The target is an Alba-like domain-containing DNA/RNA-binding protein from Plasmodium, possibly just one domain of it.

Target sequence: MYLKTNEEVYYEIIISIKARHTIQKYVDECIEKMKIGKVKITGRQYAISKAFSVLEVLKEKTKHLEYYIKYNNLTVTGPDRRKLLEINIYISSKN

Starting minibinder sequence: MDKYIDKSLEKMQKAANKLIKAIIKNKKLDKKKIKKIKRKMRQIADKAAKKIEKVDSPYKSFLVKVADVKIKQIEKLIEAVQ

Predicted complex (target, then binder):
């Protein structure tokens, strides 16, 4: 059931800190998926800096990139009360 | 696909993660520590540029820009979560 007229559908790419998941791999995936829709890049905790790197490389390779960044502090549970940090980068091409 | 770019971004990522770690652990970040990490990331960009500019490198300005933008992005993260 559709409840909101302004909701958008995004292809979500969740950034991993693992070395085998390279910045260029994510950039290539973003470029490919932007051909067919809007893309959401998600970085949590230590993947946040890597998500920013993906964005900066994408900006260099893509003309007319539209993007905005949402910053989330998700409620933490557990004994040390650590923050659960998340960013979402919403991207699309004007084409 | 330039491996010097990928290596430099990885080193900047490690430096930036010192700030991310402090945010995760609810530690206060002062402007002095943020400036120190910014300087470290600029040094990473300068080192990569020296290796590449032995020939001719458009990547120095890109890496310097990335270092500056990463700090601004982290500062916005700090504001949003503190």
């Amino acid at each position: 059931m559709y409840l909101k007229t302004n909701e958008e559908v995004y292809y979500e790419i969740i950034i991993s800190i693992k070395a085998r998941h390279t910045i260029q791999k994510y950039v290539d995936e973003c470029i490919e998926k932007m051909k067919i829709g809007k893309v959401k890049i998600t970085g949590r905790q230590y993947a946040i800096s890597k998500a920013f790197s993906v964005l900066e490389v994408l900006k260099e390779k893509t003309k007319h990139l539209e993007y905005y960044i949402k910053y989330n502090n998700l409620t933490v549970t557990g004994p040390d009360r650590r923050k659960l940090l998340e960013i979402n980068i919403y991207i699309s091409s004007k084409n | 696909m330039d491996k010097y770019i990928d290596k430099s971004l990885e080193k900047m990522q490690k430096a930036a993660n010192k700030l991310i770690k402090a945010i995760i652990k609810n530690k206060k970040l002062d402007k002095k520590k943020i400036k120190k990490i910014k300087r470290k990331m600029r040094q990473i960009a300068d080192k990569a540029a020296k290796k590449i500019e032995k020939v001719d490198s458009p990547y120095k300005s890109f890496l310097v820009k990335v270092a500056d933008v990463k700090i601004k992005q982290i500062e916005k993260l700090i504001e949003a979560v503190q």

All structures and binding effects described here are computed, and none has been checked by experiment.

## Candidate 1: Q73K, L77W, V81Y

On the binder's third helix, Q73 contacts target F52 and E56, L77 packs against target I48 and Y71, and V81 meets target N73, K83 and L85. What do a lysine and two aromatics do here?

Prediction: Affinity falls sharply, and no reliable binding arrangement emerges. The rings may crowd the interface, but no single change can be blamed.

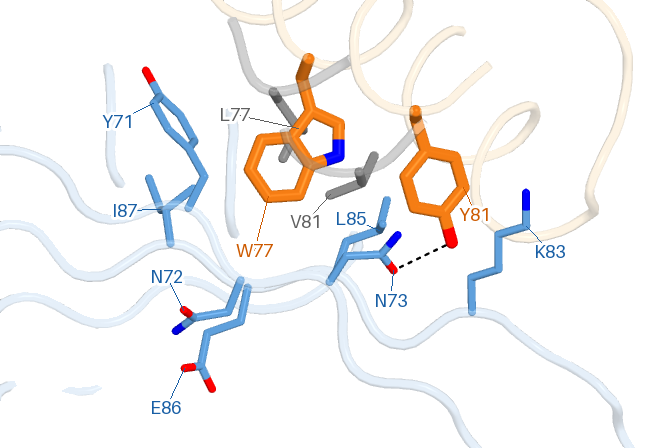
V81Y and L77W near target Y71, N73, K83 and L85, with old side chains gray, new ones orange and target residues blue. These views use one predicted model apiece and draw its polar contacts as dashes; a bond that most other predictions lack is treated as absent in the text.

## Candidate 2: L9K

Binder L9, on the first helix, rests against target I23. How does lysine compare?

Prediction: There is a large drop in affinity. K9 forms a salt bridge with target E60, the binder shifts, and its N17 and I20 leave target Y46. The charge pair apparently cannot replace the hydrophobic contact.

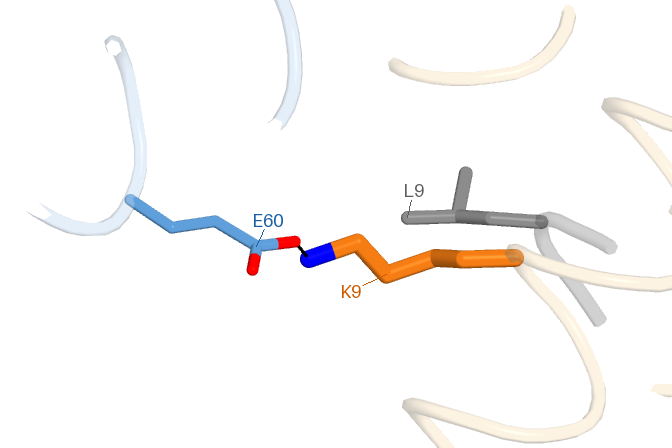
L9K near target E60, with the old binder overlaid on the new pose.

## Candidate 3: Q73E

Binder Q73 lies against target F52 and hydrogen-bonds to target E56. What if its amide becomes an acid?

Prediction: Affinity falls. E73 still touches F52 but bonds to target Y71 instead. Glutamate cannot donate a hydrogen bond to E56 and probably repels it.

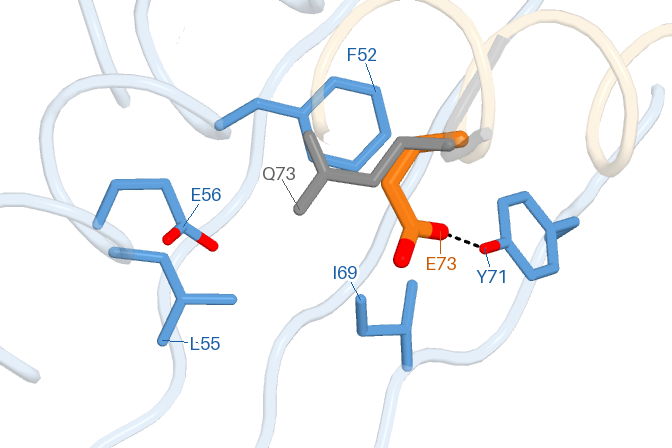
Q73E among target F52, E56 and Y71.

## Candidate 4: N26Q

In a binder loop, N26 hydrogen-bonds to target K83 and the backbone of target R81. Does one extra methylene matter?

Prediction: Affinity falls steeply. Q26 finds no lasting contact, and binder I24 loses its backbone hydrogen bond with K83. The shorter amide seems to help hold the two loops together.

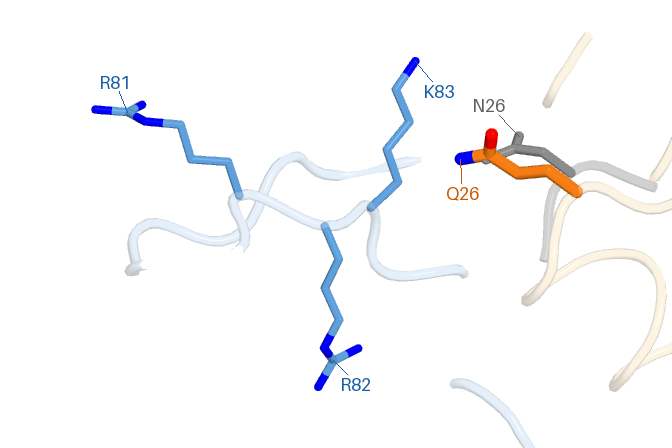
N26Q beside target R81, R82 and K83.

## Candidate 5: N17G, I20R, F62W

Binder N17 and I20, on the first helix, both touch target Y46, while F62 on the third covers target E56, V57 and E60. What happens when all three change?

Prediction: Affinity is far lower, and the binder's placement is uncertain. Glycine can loosen a helix, arginine adds charge and tryptophan adds bulk, so any could contribute.

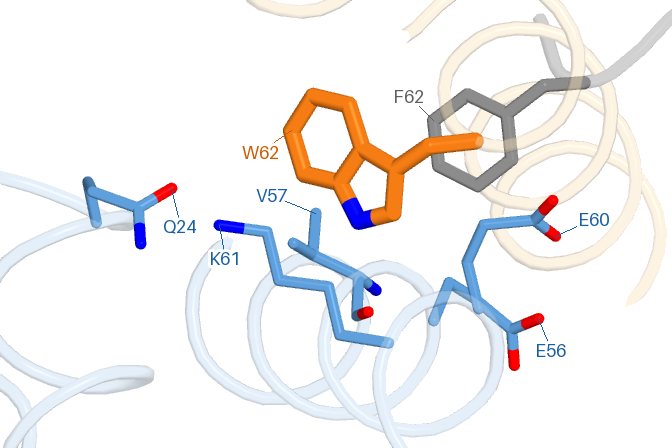
F62W near target E56, V57 and E60, overlaid on the parent's pose.

## Candidate 6: Q73R

Binder Q73 contacts target F52 and E56. How does a long, positive side chain fare?

Prediction: Affinity rises, and this candidate becomes the parent sequence. R73 keeps F52, forms a salt bridge with E56, packs against target I69 and hydrogen-bonds to target Y67. Its reach and charge plausibly outweigh the nearness of positive target K59.

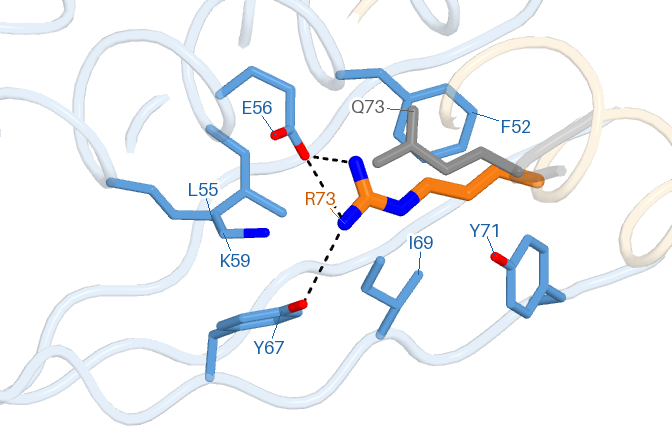
Q73R among target F52, E56, K59, Y67 and I69.

## Candidate 7: F62R, K76I, L77V

Binder F62 covers target E56, V57 and E60, while K76 and L77 lean on target Y71. What follows from one arginine and two beta-branched residues?

Prediction: A large fall in affinity comes with no dependable model of the complex. Losing the ring or weakening the third helix could be responsible, but the effects cannot be separated.

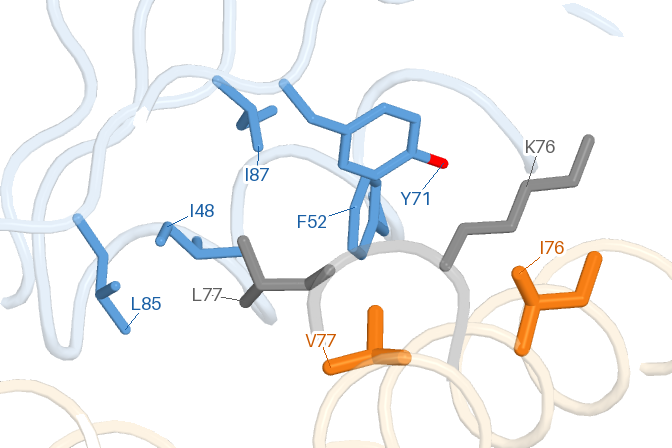
L77V and K76I near target I48, Y71 and L85, overlaid on the parent's pose.

## Candidate 8: M1I

The binder's first residue, M1, touches target V57. Does isoleucine make a difference?

Prediction: Affinity holds about level, so the parent sequence stays. I1 keeps V57 and adds packing and a backbone hydrogen bond with target Q24. Contacts at a mobile chain end may count for little.

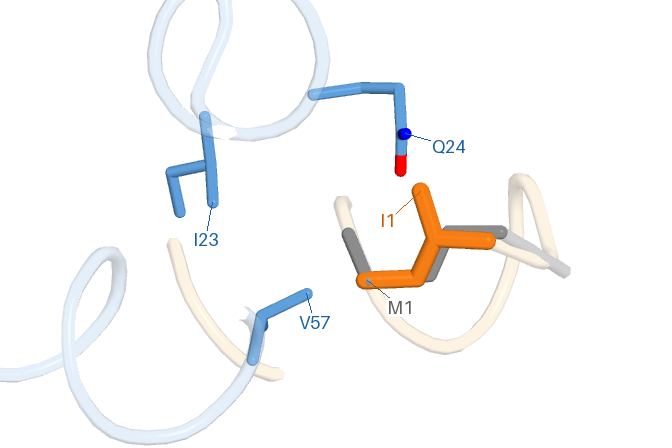
M1I near target Q24 and V57.

## Candidate 9: L77F

Binder L77 packs against target Y71. What does a larger hydrophobic residue do?

Prediction: Affinity falls sharply. F77 touches target I48, Y71, L85 and I87, while binder V81 loses its packing on target K83. The contacts alone do not explain the drop, though the ring may fit awkwardly.

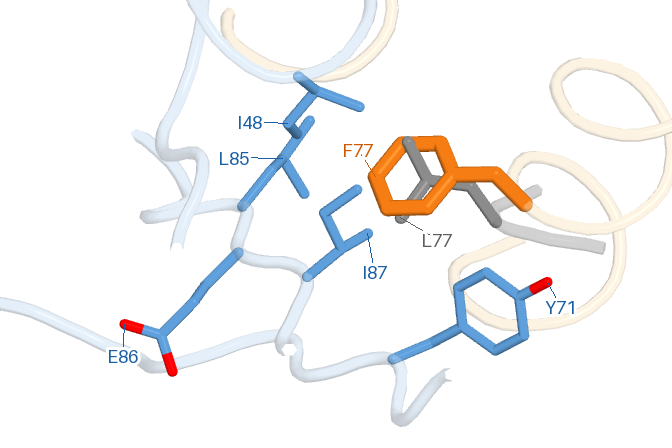
L77F among target I48, Y71, L85 and I87.

## Candidate 10: V69R

Binder V69, on the third helix, rests on target E56. What if it carries a positive charge?

Prediction: Affinity barely moves, and the change is not kept. R69 forms a salt bridge with E56 but sits near target K59, so attraction and repulsion may cancel.

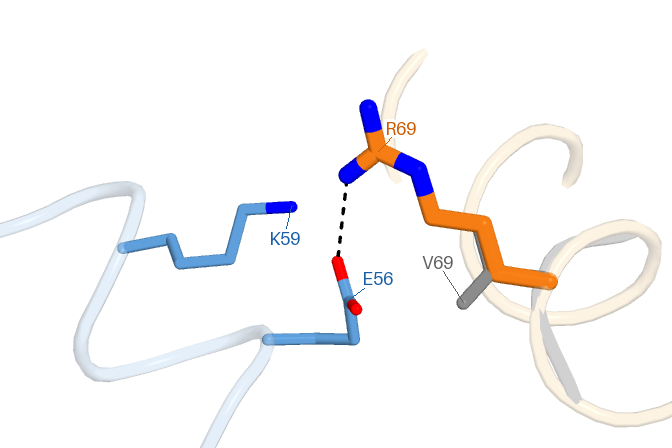
V69R beside target E56 and K59.

## Candidate 11: M1I, Q13N, E75A

Binder M1 touches target V57, Q13 on the first helix touches target K50, and E75 has no regular partner. How does this combination compare?

Prediction: Affinity is essentially unchanged, and the parent sequence stands. N13 keeps K50 and hydrogen-bonds to target S49 and S53, while I1 and A75 make no persistent contact. The new bonds bring no net gain in this combination.

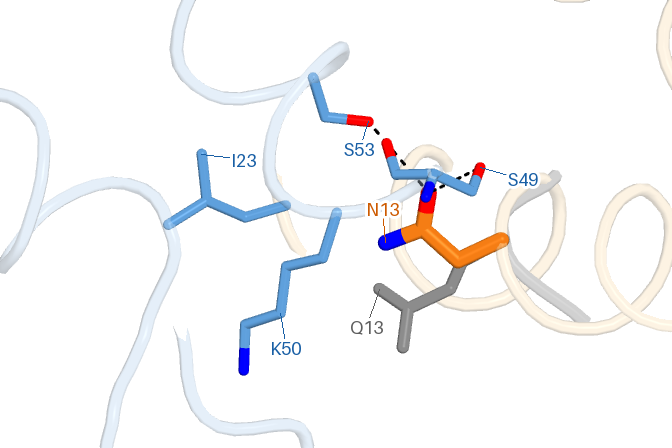
Q13N near target S49, K50 and S53.

## Candidate 12: A80D

Near the binder's end, A80 only grazes target Y71 and N73. Does the choice of residue matter here?

Prediction: Affinity falls. D80 makes equally little contact, leaving the cause unclear. Aspartate is generally unfavorable near a helix's C-terminus, which may contribute.

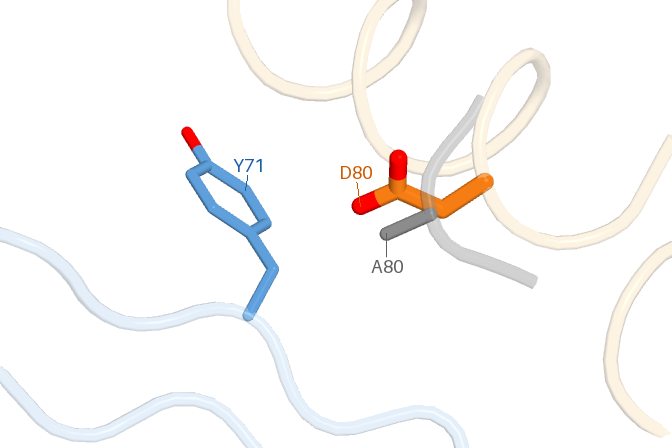
A80D beside target Y71.

## Candidate 13: F62N

Binder F62 spreads across target E56, V57 and E60. How does a small polar side chain compare?

Prediction: Affinity drops a long way. N62 hydrogen-bonds to E60 but leaves E56 and V57, and binder K65 loses its salt bridge with E60. The ring's broad coverage seems more valuable than the new bond.

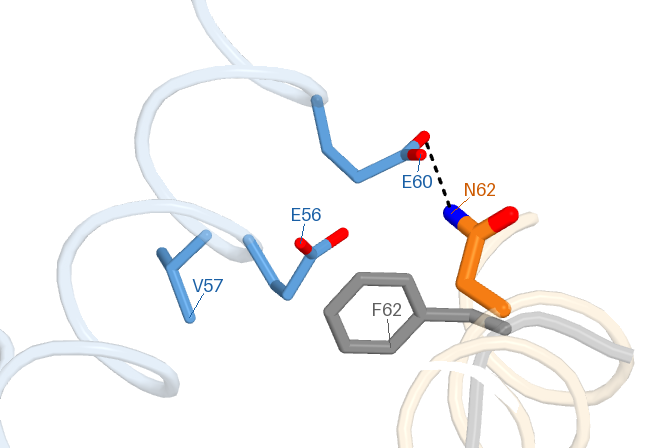
F62N near target E56, V57 and E60.

## Candidate 14: Q13N, S57P, K70R

Binder Q13 touches target K50, S57 sits in a loop without lasting target contact, and K70 on the third helix hydrogen-bonds to target S49 and S53. What do these changes do together?

Prediction: Affinity rises, making this the new parent sequence. N13 and R70 both hydrogen-bond to the two serines, R70 adds packing against target F52, and binder I20 gains target I48 and S49. P57 stays off the target but might stiffen its loop. Q13N was also in the neutral candidate 11, and no change here can be credited alone.

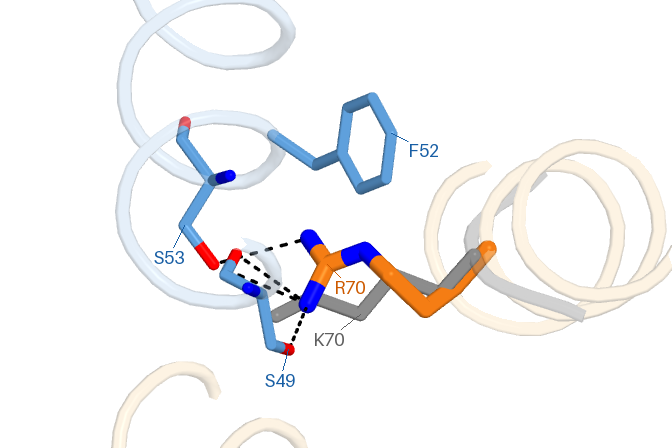
K70R among target S49, F52 and S53.

## Candidate 15: A16V

Binder A16, on the first helix, lightly brushes target S49. What does a bigger side chain do?

Prediction: Affinity falls. V16 packs against S49, but binder I20 loses that contact. Valine may take up space its neighbor needs, and it suits helices less well than alanine.

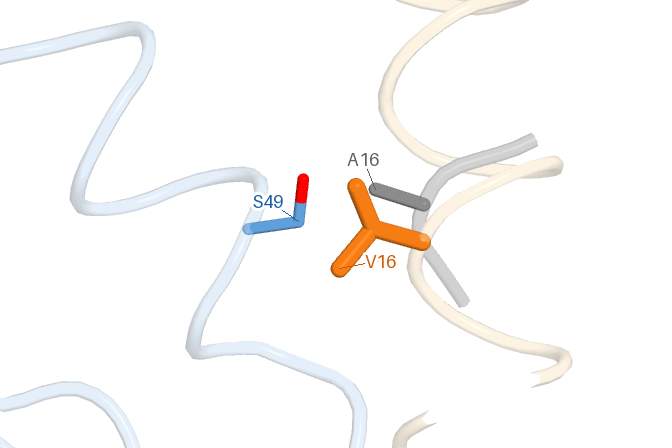
A16V beside target S49.

## Candidate 16: L9R

Binder L9 still rests against target I23. How does arginine fare there?

Prediction: The loss of affinity is large. R9 leaves I23, packs against target S53 and V57, and forms salt bridges with target E56 and E60, while binder N13 and I20 lose contacts with target S49. As with lysine, the charge seems to draw this position away from a useful hydrophobic partner.

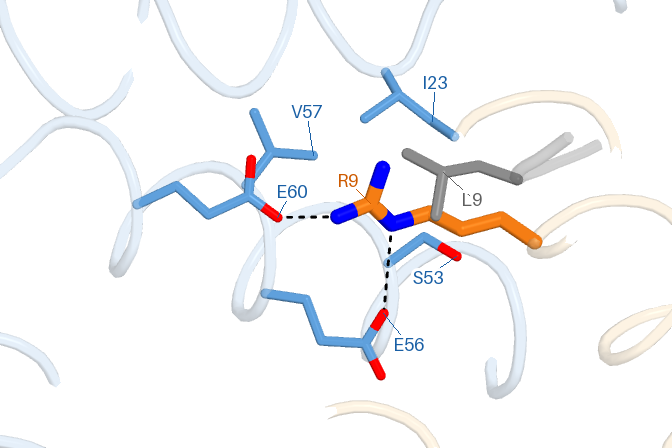
L9R with target I23, S53, E56, V57 and E60.

## Candidate 17: V81A

Binder V81 packs against target N73, K83 and L85. What happens when it shrinks?

Prediction: Affinity stays about the same, and the parent sequence is retained. A81 loses that packing but hydrogen-bonds through its backbone to N73 and K83, which may compensate.

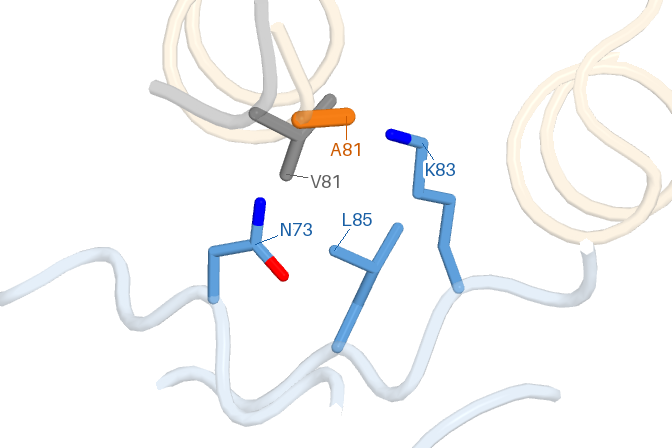
V81A near target N73, K83 and L85.

## Candidate 18: R73Q

Binder R73 contacts target F52, E56, Y67 and I69. What does restoring glutamine do?

Prediction: Affinity shows little change, so R73 remains. Q73 keeps F52 and hydrogen-bonds to E56, while binder E10 gains target I23 and a salt bridge with target K50. Arginine's earlier advantage seems to depend on the surrounding sequence.

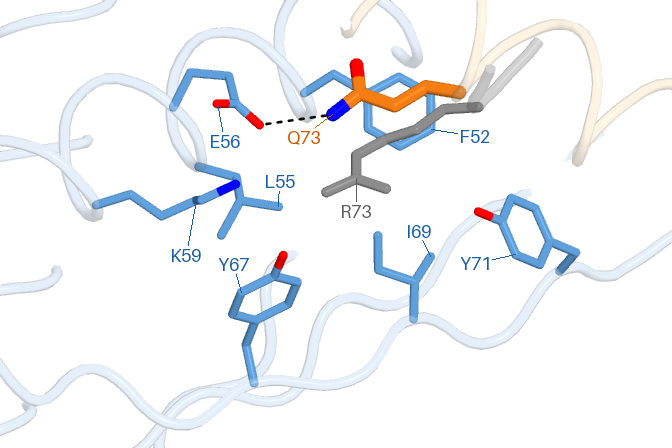
R73Q among target F52, E56, Y67 and I69.

## Candidate 19: I23L, A45G, A67I

Binder I23, on the first helix, touches target L85, while A45 and A67, on the second and third, make no regular target contact. What is their combined effect?

Prediction: Affinity falls. L23 keeps L85, but binder I20 loses target Y46 and S49, and binder L77 loses L85. Altered packing within the binder may be responsible, though no change is isolated.

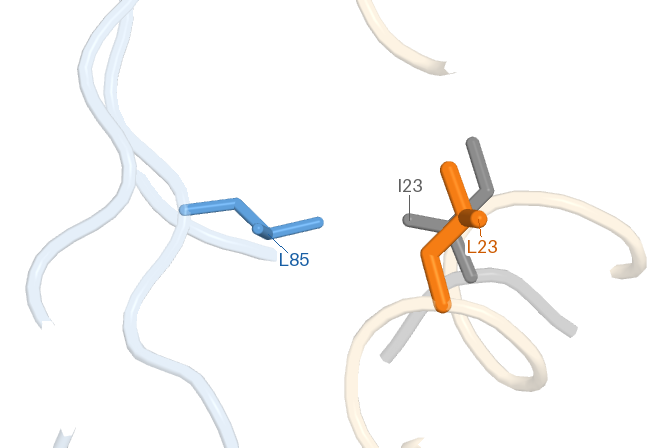
I23L beside target L85.

## What the predictions favor

The best design is candidate 14, carrying Q13N, S57P, K70R and Q73R. Its predicted affinity is far above that of the start, and its interface is modeled with confidence.

Final sequence: MDKYIDKSLEKMNKAANKLIKAIIKNKKLDKKKIKKIKRKMRQIADKAAKKIEKVDPPYKSFLVKVADVRIKRIEKLIEAVQ

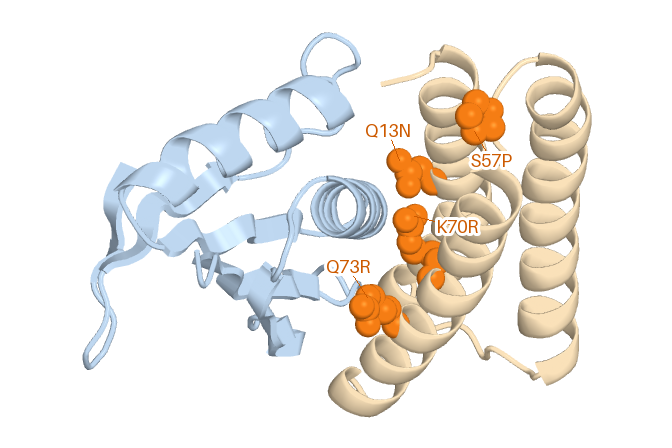
The final complex, with the target pale blue, the binder pale orange and side chains that differ from the start as orange spheres.

The predictions favor hydrophobic contacts from the binder's first and third helices: leucine at 9 against target I23, phenylalanine at 62 across target E56, V57 and E60, and leucine at 77 against target I48, Y71 and L85. Binder I20 and I24 cover target Y46, though neither is changed alone. The short amide of binder N26 is preferred to glutamine beside target K83.

Between these contacts, the models favor hydrogen-bond donors. Binder N13 and R70 meet target S49 and S53, with their benefit seen only together with P57. At binder position 73, facing target E56, arginine does well, and glutamine matches it in the final background. Positions 1, 69 and 81 tolerate the single changes tried.

The predictions argue against positive charge at binder position 9, acids at 73 or 80, a small polar residue at 62, and extra bulk at 16 or 77. New salt bridges or added packing offer no assurance of higher predicted affinity, especially when established contacts are lost.